Researcher: The target is a bacterial DUF4326 domain-containing protein: MPERIQQRRTAGWRKPENTVSVARPGPWGNPWRVGQSALIEWPYAAPTGTPVQVREVPVTAVLAVELYRIAIGPAADEVRAELAGKNLMCFCPLDQPCHADVLLEIANG

The starting design is an 83-residue minibinder: MIVEVDGKRFEFDLDKNEVKSDAKDVEAHGTGNYYVFIAEDDDNTYTFMIAFERDKNGDPIYLVFLVITDKNGKQRVKFMEVQ

Co-folded model of the target and the binder:
């Protein structure tokens, strides 16, 4: 069962076999930065020409993951092709929300 | 493919995984029909998440998420469909 792994920077830590980093930089990184504010056009990800309102919101870990979920959706076939069956690692603690969980869900669901 | 935002022009050659722009630094990451480009100028970092699809007629559609991060870390997002 593919799992989420906490990537470490400590000496002696080694990437496990069959494991891909989804941290930035890279095609699977989450561009949202927790702890900052963001100006978001609502409804989020609306088609061109849809009237939108601009909202300034704090980016929490939960929000960063949900924004990522919407943004990565169009790439679902590529996520499956590249990441299915592989463990995914990122620096996020395992008890915190992480976009790696979204990628595991899409790749293996 | 060409995207204009805030008066800046980004010209993507997705087959070569390249972008031409006024930005100083470019990172390009492509896999299949999904591409991430990270460009930076003096004021902002631009993160493009681009998915290539085709409509019912076989014509290309590019779905573009753009996250713009200023020097203070404040972010703005745009979603675009480019044909």
């Amino acid at each position: 069962m593919p799992e989420r792994i906490q990537q470490r920077r400590t000496a002696g830590w080694r990437k496990p076999e069959n494991t891909v980093s989804v941290a930035r930089p890279g095609p699977w990184g989450n561009p949202w930065r927790v702890g900052q504010s963001a100006l978001i056009e609502w409804p989020y990800a609306a088609p061109t020409g849809t009237p939108v309102q601009v909202r300034e919101v704090p980016v929490t870990a939960v929000l960063a993951v949900e924004l990522y979920r919407i943004a990565i959706g169009p790439a679902a076939d590529e996520v499956r092709a590249e990441l299915a069956g592989k463990n995914l690692m990122c620096f996020c603690p395992l008890d915190q929300p992480c976009h790696a969980d979204v990628l595991l869900e899409i790749a293996n669901g | 493919m060409i995207v204009e935002v805030d008066g800046k022009r980004f010209e993507f050659d997705l087959d070569k995984n390249e972008v031409k722009s006024d930005a100083k630094d470019v990172e390009a990451h492509g896999t299949g029909n999904y591409y991430v480009f990270i460009a930076e100028d003096d004021d902002n970092t631009y993160t493009f998440m681009i998915a290539f699809e085709r409509d019912k007629n076989g014509d290309p559609i590019y779905l573009v998420f753009l996250v713009i991060t200023d020097k203070n870390g404040k972010q703005r997002v745009k979603f675009m469909e480019v044909q």

How does it sit on the target?

Modeller: All the structures and binding changes here are computed, not measured. The binder lays a sheet against the target, with its Y34 among target P27, W28, I72, A75 and E78, and its M49 and F65 against target A71. The strand carrying binder Q75 and V77 pairs backbone to backbone with target S37 and L39.

Researcher: Is there any binding penalty from G32N?

Modeller: Yes, a predicted penalty. Binder G32 sits in a loop and only grazes target E78. With asparagine there, no reliable bound arrangement emerges. The loop may need glycine's backbone freedom or small size, but the contacts cannot confirm that. The starting design remains the parent, the best design so far.

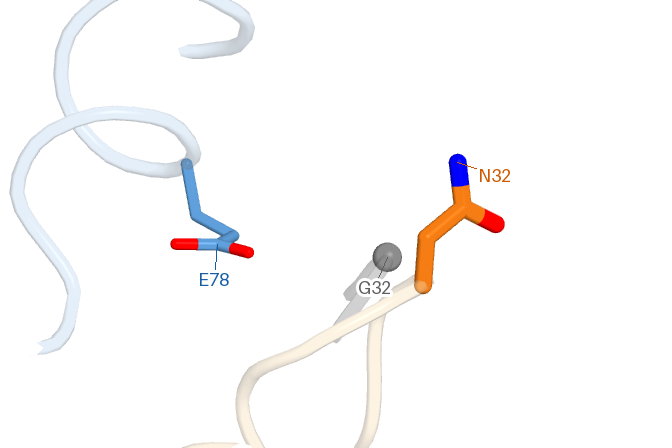
G32N beside target E78, with the old side chain in gray, the new one in orange and the target in blue. The close-ups each come from a single predicted structure, whose polar contacts are dashed; a bond that most other predictions lack is treated as absent in the text.

Researcher: Up, down or flat: how does K74H/Q75R affect binding?

Modeller: Down, in the prediction. On the parent's pairing strand, K74 forms a salt bridge with target E56, and Q75 hydrogen-bonds to the backbone of target P31 and R33. The variant cannot be placed with confidence. Either mutation could disturb those interactions, so neither takes the blame alone.

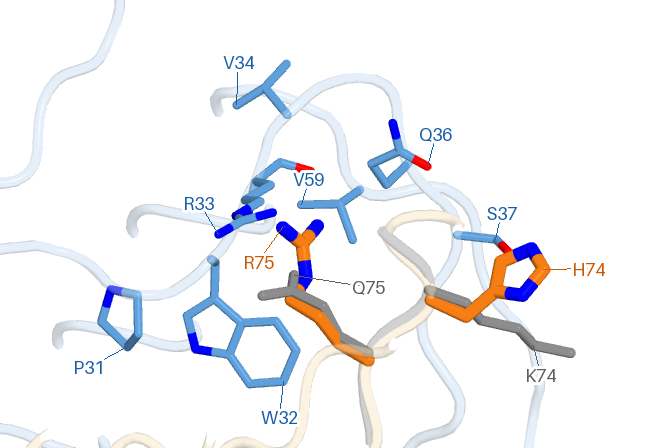
K74H/Q75R laid onto the parent's pose, near target P31, W32, R33 and S37.

Researcher: Is V36R likely to hurt the interaction?

Modeller: Yes, it is predicted to hurt. Binder V36 projects from a strand onto target P27, a small nonpolar contact. A long, charged arginine plausibly fits badly against that proline ring, although the variant's position is too uncertain to show how.

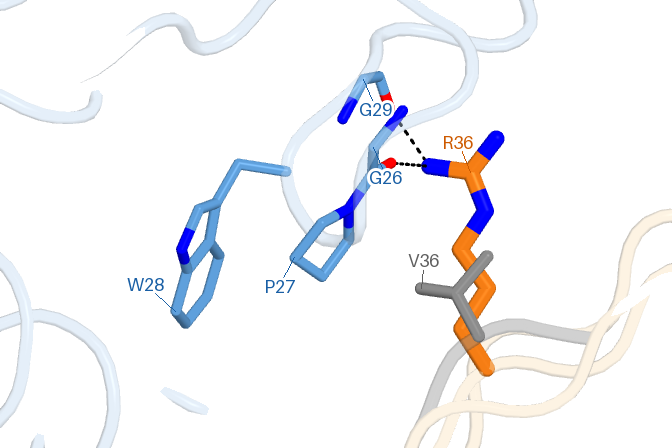
V36R with target G26, P27, W28 and G29.

Researcher: Should A51H be considered a gain-of-binding mutation?

Modeller: Yes, the predicted gain is large. The alanine on this binder strand reaches only target P74. Histidine keeps that contact, extends to target I72 and A75, and hydrogen-bonds to the backbone of target A71. It appears to fill spare room at the end of a helix while giving the backbone a polar partner. This design becomes the parent.

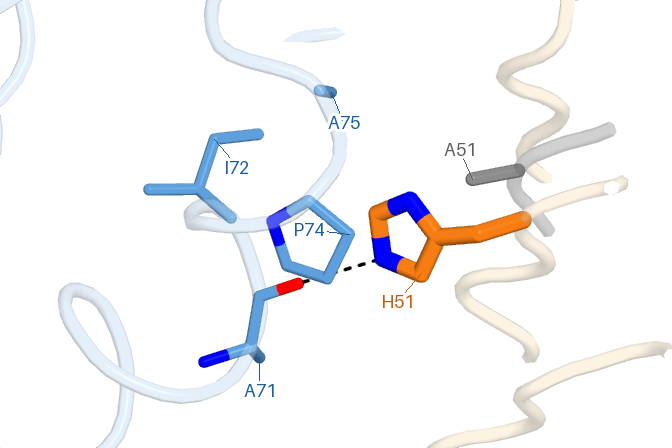
A51H with target A71, I72, P74 and A75.

Researcher: Can I order R76M without worrying about losing binding?

Modeller: No, binding is expected to drop. Binder R76, on the pairing strand, rests against target L39, and so does methionine. The contacts don't explain the loss, though removing a positive charge may matter. The parent keeps arginine.

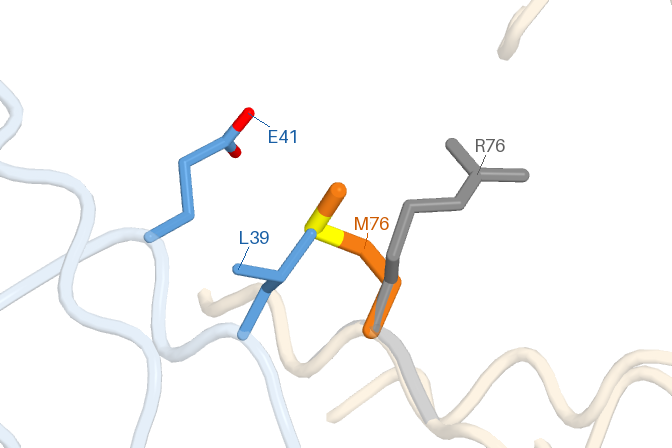
R76M with target L39 and E41.

Researcher: Does Q75V carry a binding penalty?

Modeller: Yes, modelled binding weakens. Valine preserves the strand pairing and touches target Q36 and A38, but cannot make glutamine's hydrogen bonds to the backbone of target P31 and R33. Binder H51 also loses its bond to target A71. This suggests that glutamine's polar tip contributes beyond the pairing itself.

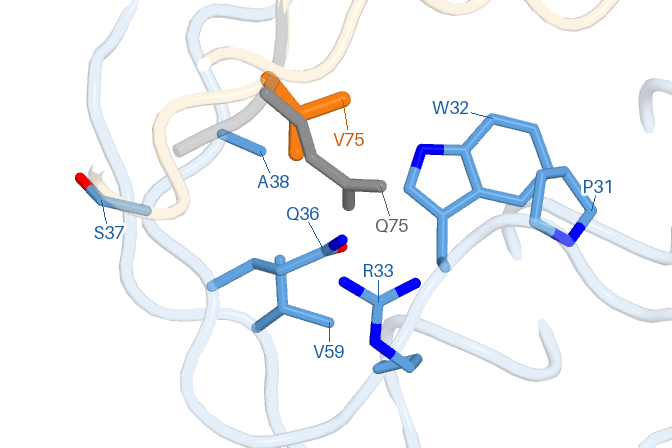
Q75V with target P31, R33, Q36, S37 and A38.

Researcher: Does binding go up, down or stay flat with F65K?

Modeller: Sharply down, by the prediction. Binder F65 lies on a strand facing target I70 and A71. Lysine retains only the A71 contact, and binder H51 trades its bond to target A71 for bonds to target P74 and E78. A flexible, charged chain is probably a poor substitute for a ring on this nonpolar patch.

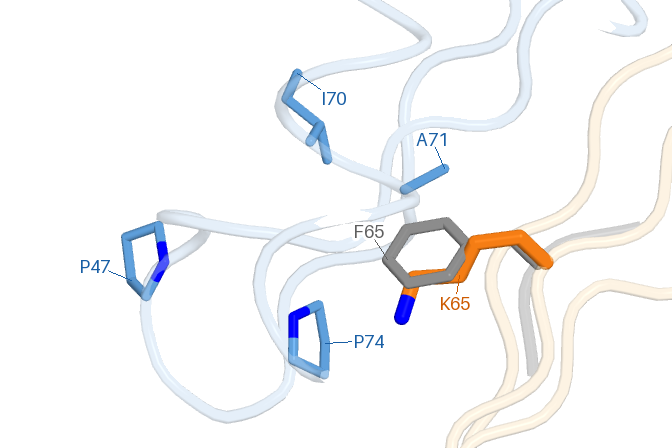
F65K with target P47, I70, A71 and P74.

Researcher: Would H51L be likely to harm the interaction?

Modeller: Yes, the computed loss is large, and the variant has no trustworthy placement. Leucine offers bulk, but cannot reproduce histidine's hydrogen bond to the backbone of target A71. Since alanine also fares much worse than histidine, the site seems to reward a flat, polar ring more than simple filling.

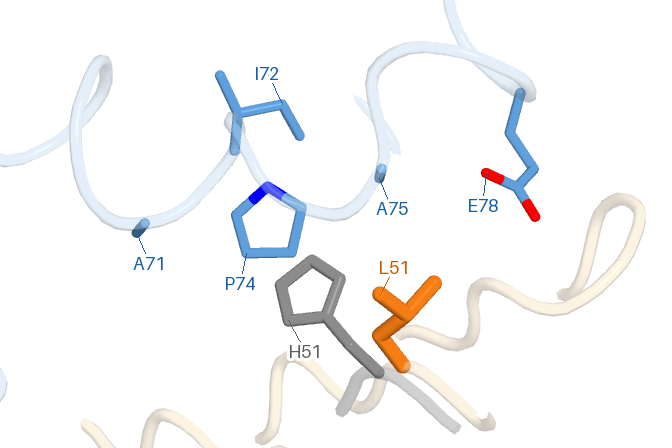
H51L with target A71, I72, P74, A75 and E78.

Researcher: Does F65H count as a gain-of-binding mutation?

Modeller: Yes, it gains predicted binding. Phenylalanine touches target I70 and A71, whereas histidine keeps A71 and both leans on and hydrogen-bonds to target Y44. Binder V77 and F79 also meet that tyrosine. Unlike lysine, histidine brings polarity while remaining a ring, which may be why it suits the site. F65H joins A51H in the parent.

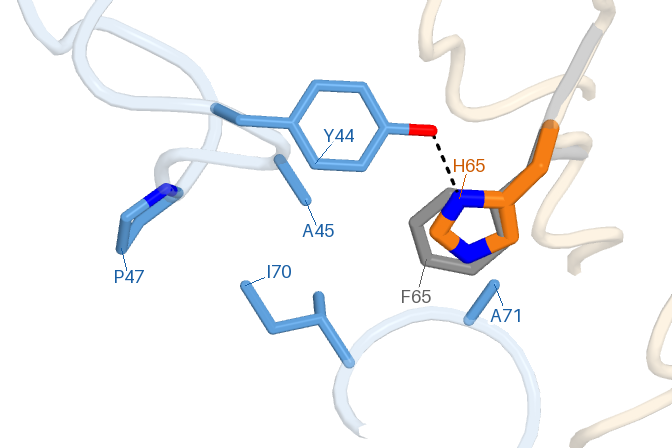
F65H with target Y44, A45, I70 and A71.

Researcher: Could I order E81R without risking binding?

Modeller: Yes, predicted binding holds steady. Binder E81, near the end of the pairing strand, hydrogen-bonds to target T48. Arginine does too, while also touching target P47 and bonding to the backbone of target A46. These additions bring no clear benefit, perhaps because pinning down a flexible side chain has a cost. The parent keeps E81.

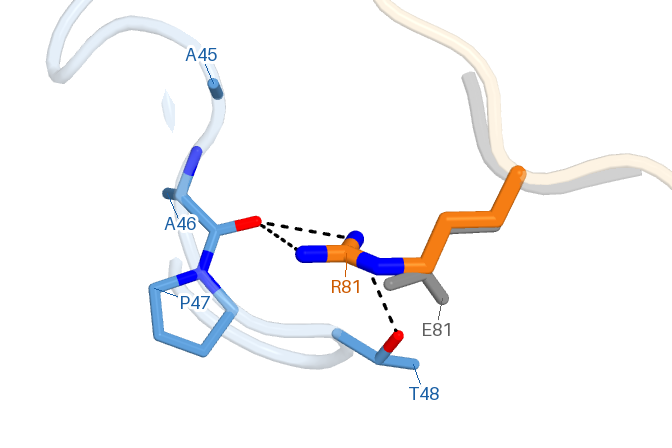
E81R with target A45, A46, P47 and T48.

Researcher: Any binding penalty from I38Y?

Modeller: None is predicted, and no bonus either. From its strand, binder I38 just brushes target G26. Tyrosine spreads over target R24, P25 and G26 and bonds to the G26 backbone, but binder E27 loses its own bond there. The exchange may simply cancel out, and I38 stays.

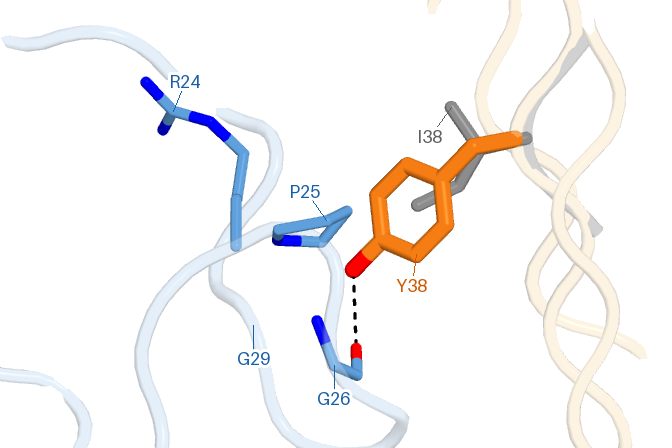
I38Y with target R24, P25, G26 and G29.

Researcher: Up, down or flat for G32T/Q75S?

Modeller: Far down, as modelled. Threonine, like the binder's glycine, hardly reaches target E78. Serine keeps the strand pairing but loses glutamine's bonds to target P31 and R33 and its packing against target W32, R33 and A38. Binder T31 also loses its bond to target E82. Serine looks too short, but either mutation could contribute.

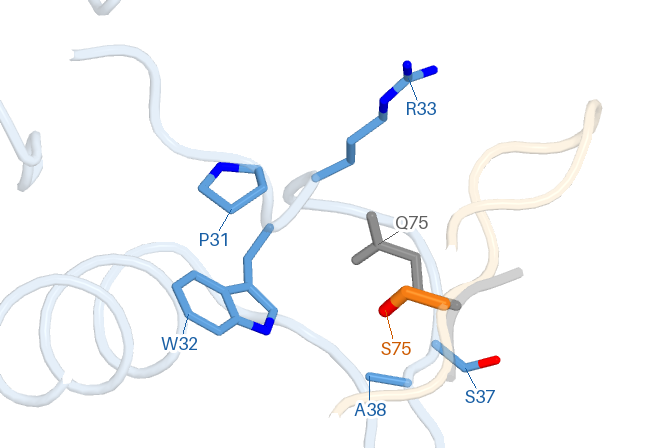
Q75S with target P31, W32, R33, S37 and A38.

Researcher: Is T31V/V77T likely to hurt the interaction?

Modeller: No, it is predicted to help. On its strand, binder T31 touches target E78 and bonds to target E82. Valine gives up the bond but nestles against both, plus target P27 and W28. On the pairing strand, T77 loses valine's contact with target I40, keeps those with target W32 and Y44, and adds a hydrogen bond to W32. Both swaps roughly preserve shape and may match local polarity better, though their effects cannot be separated. Both enter the parent.

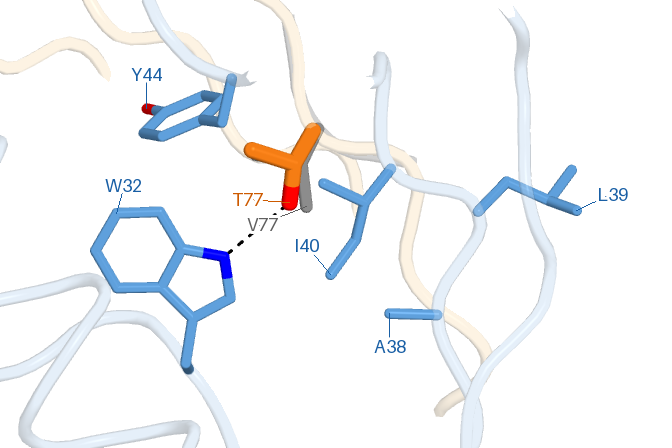
V77T with target W32, L39, I40 and Y44.

Researcher: Should V67F/T69W be considered a gain-of-binding design?

Modeller: No, it loses a great deal of predicted binding. These neighbours on a binder strand keep the same partners: target P31 and W32 for position 67, and target R33 for position 69. Elsewhere, binder E27 loses its salt bridge to target R24, and binder H29 its bond to target G26. Together, the larger rings may shift the sheet.

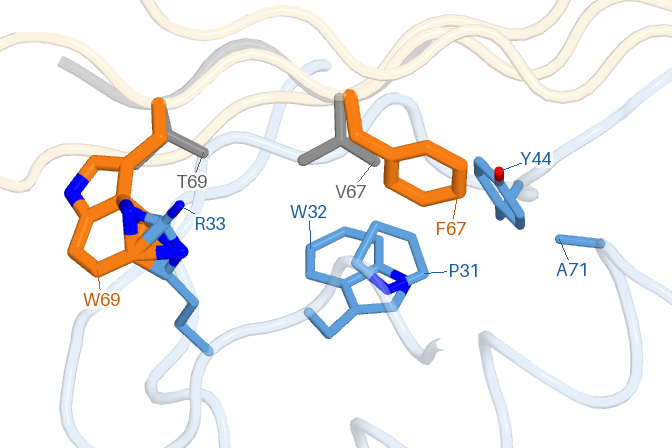
V67F/T69W with target P31, W32, R33, Y44 and A71.

Researcher: Can I order H29L/E81T and expect to keep binding?

Modeller: No, computed binding falls steeply. Leucine at binder strand position 29 still covers target G26 and P27, but lacks histidine's bond to the G26 backbone. Threonine scarcely reaches target T48, to which binder E81 hydrogen-bonds. Losing polar anchors on separate target loops is a plausible cause, with each mutation's share unknown.

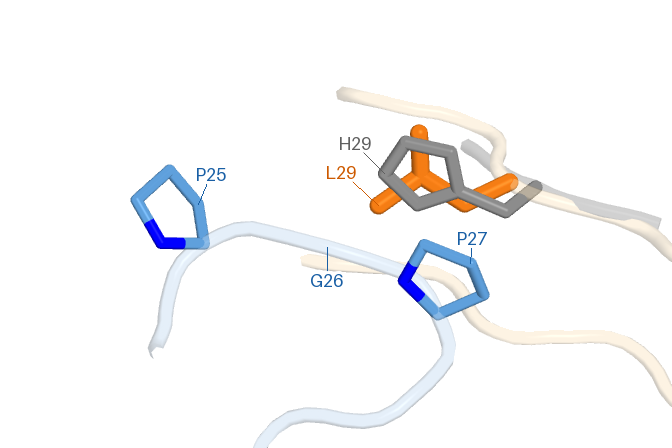
H29L with target P25, G26 and P27.

Researcher: Is there a binding penalty for N33S?

Modeller: Yes, a large predicted one. Binder N33, in a loop, makes a backbone hydrogen bond to target E78. With serine that bond disappears, leaving a glancing contact with target E82, and binder E27 loses its hold on target R24, P25 and G26. Asparagine may support a loop shape that helps seat the sheet.

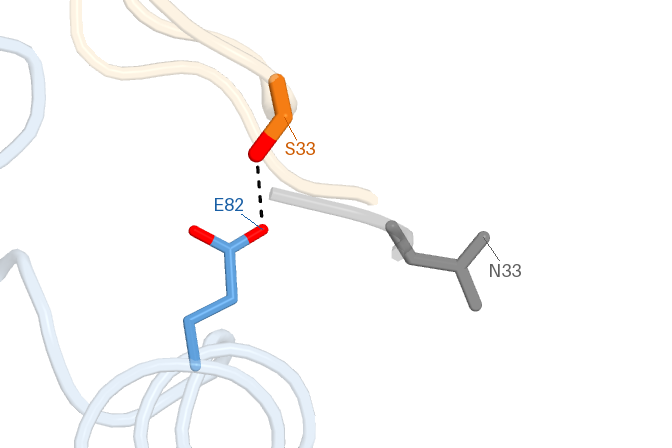
N33S near target E82, with the old binder laid onto the new pose.

Researcher: Is binding up, down or flat with V36L?

Modeller: Flat, in the prediction. Leucine rests on target P27 just as the binder's valine does. Given the loss with arginine, this position seems to tolerate a little more bulk provided it stays nonpolar. The parent keeps valine.

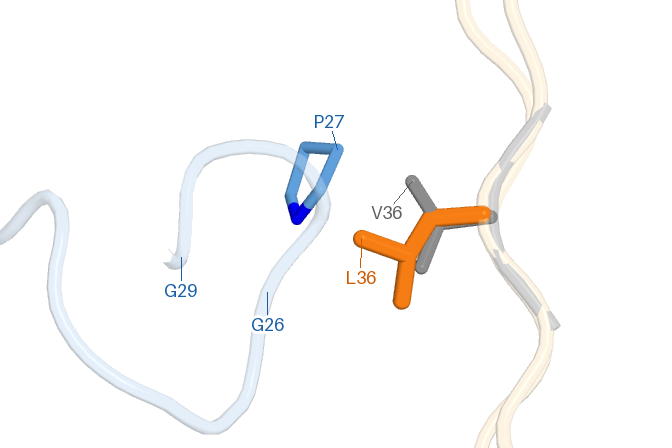
V36L with target G26, P27 and G29.

Researcher: Would Y34M hurt the interaction?

Modeller: No, predicted binding stays about the same. Methionine retains the binder tyrosine's packing against target P27, W28, I72 and A75, while dropping the target E78 contact and the bond to the P27 backbone. Hydrophobic filling seems to matter more at this strand position than that bond. The mutation is not carried forward.

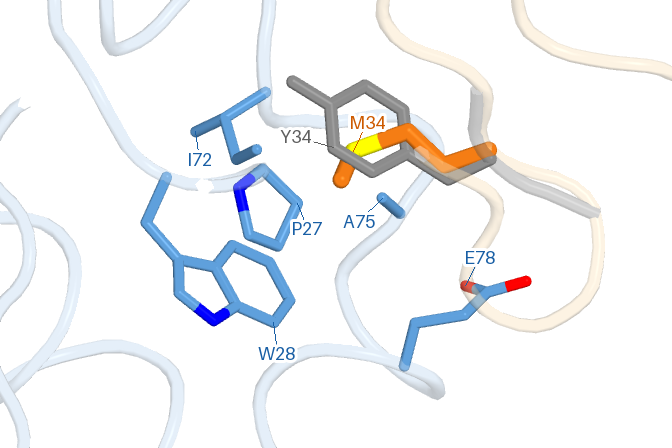
Y34M with target P27, W28, I72, A75 and E78.

Researcher: Which design comes out best overall?

Modeller: T31V/A51H/F65H/V77T, which is predicted to bind far better than the start and has a confidently modelled interface. Its sequence is: MIVEVDGKRFEFDLDKNEVKSDAKDVEAHGVGNYYVFIAEDDDNTYTFMIHFERDKNGDPIYLVHLVITDKNGKQRTKFMEVQ

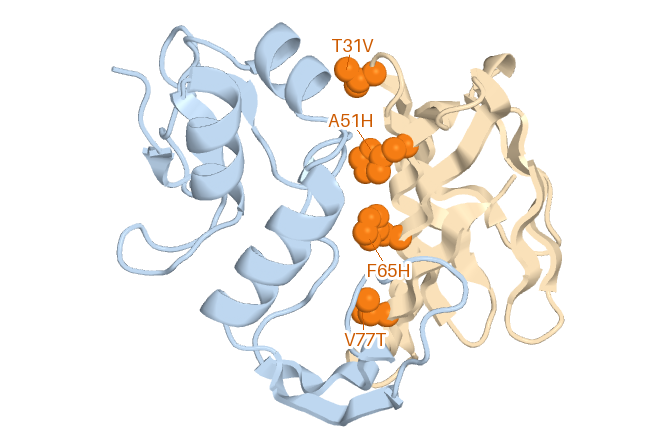
The whole final complex, with the target in pale blue, the binder in pale orange and the side chains that differ from the start as orange spheres.

Researcher: What does this target want from a binder?

Modeller: The predictions favor side chains that pack and hydrogen-bond at once. The clearest are histidine at binder position 51, against the backbone of target A71, and histidine at 65, against target Y44. They also favor strand pairing with target S37 and L39, with binder Q75 reaching across to the backbone of target P31 and R33. Binder V31 and T77, beside target W28 and W32 respectively, are favored as a pair.

Around target P27, the binder does well with hydrophobic packing: tyrosine or methionine at 34, and valine or leucine at 36. The predictions support keeping binder G32, N33 and R76, and less directly H29 and a hydrogen-bonding residue at 81.

On the binder, they disfavor arginine at 36, lysine at 65, alanine or leucine at 51, shorter side chains at 75, and large aromatics at 67 and 69 together. Extra contacts from positions 38 and 81 bring no predicted gain, so fit at the existing interface appears to matter more than added reach.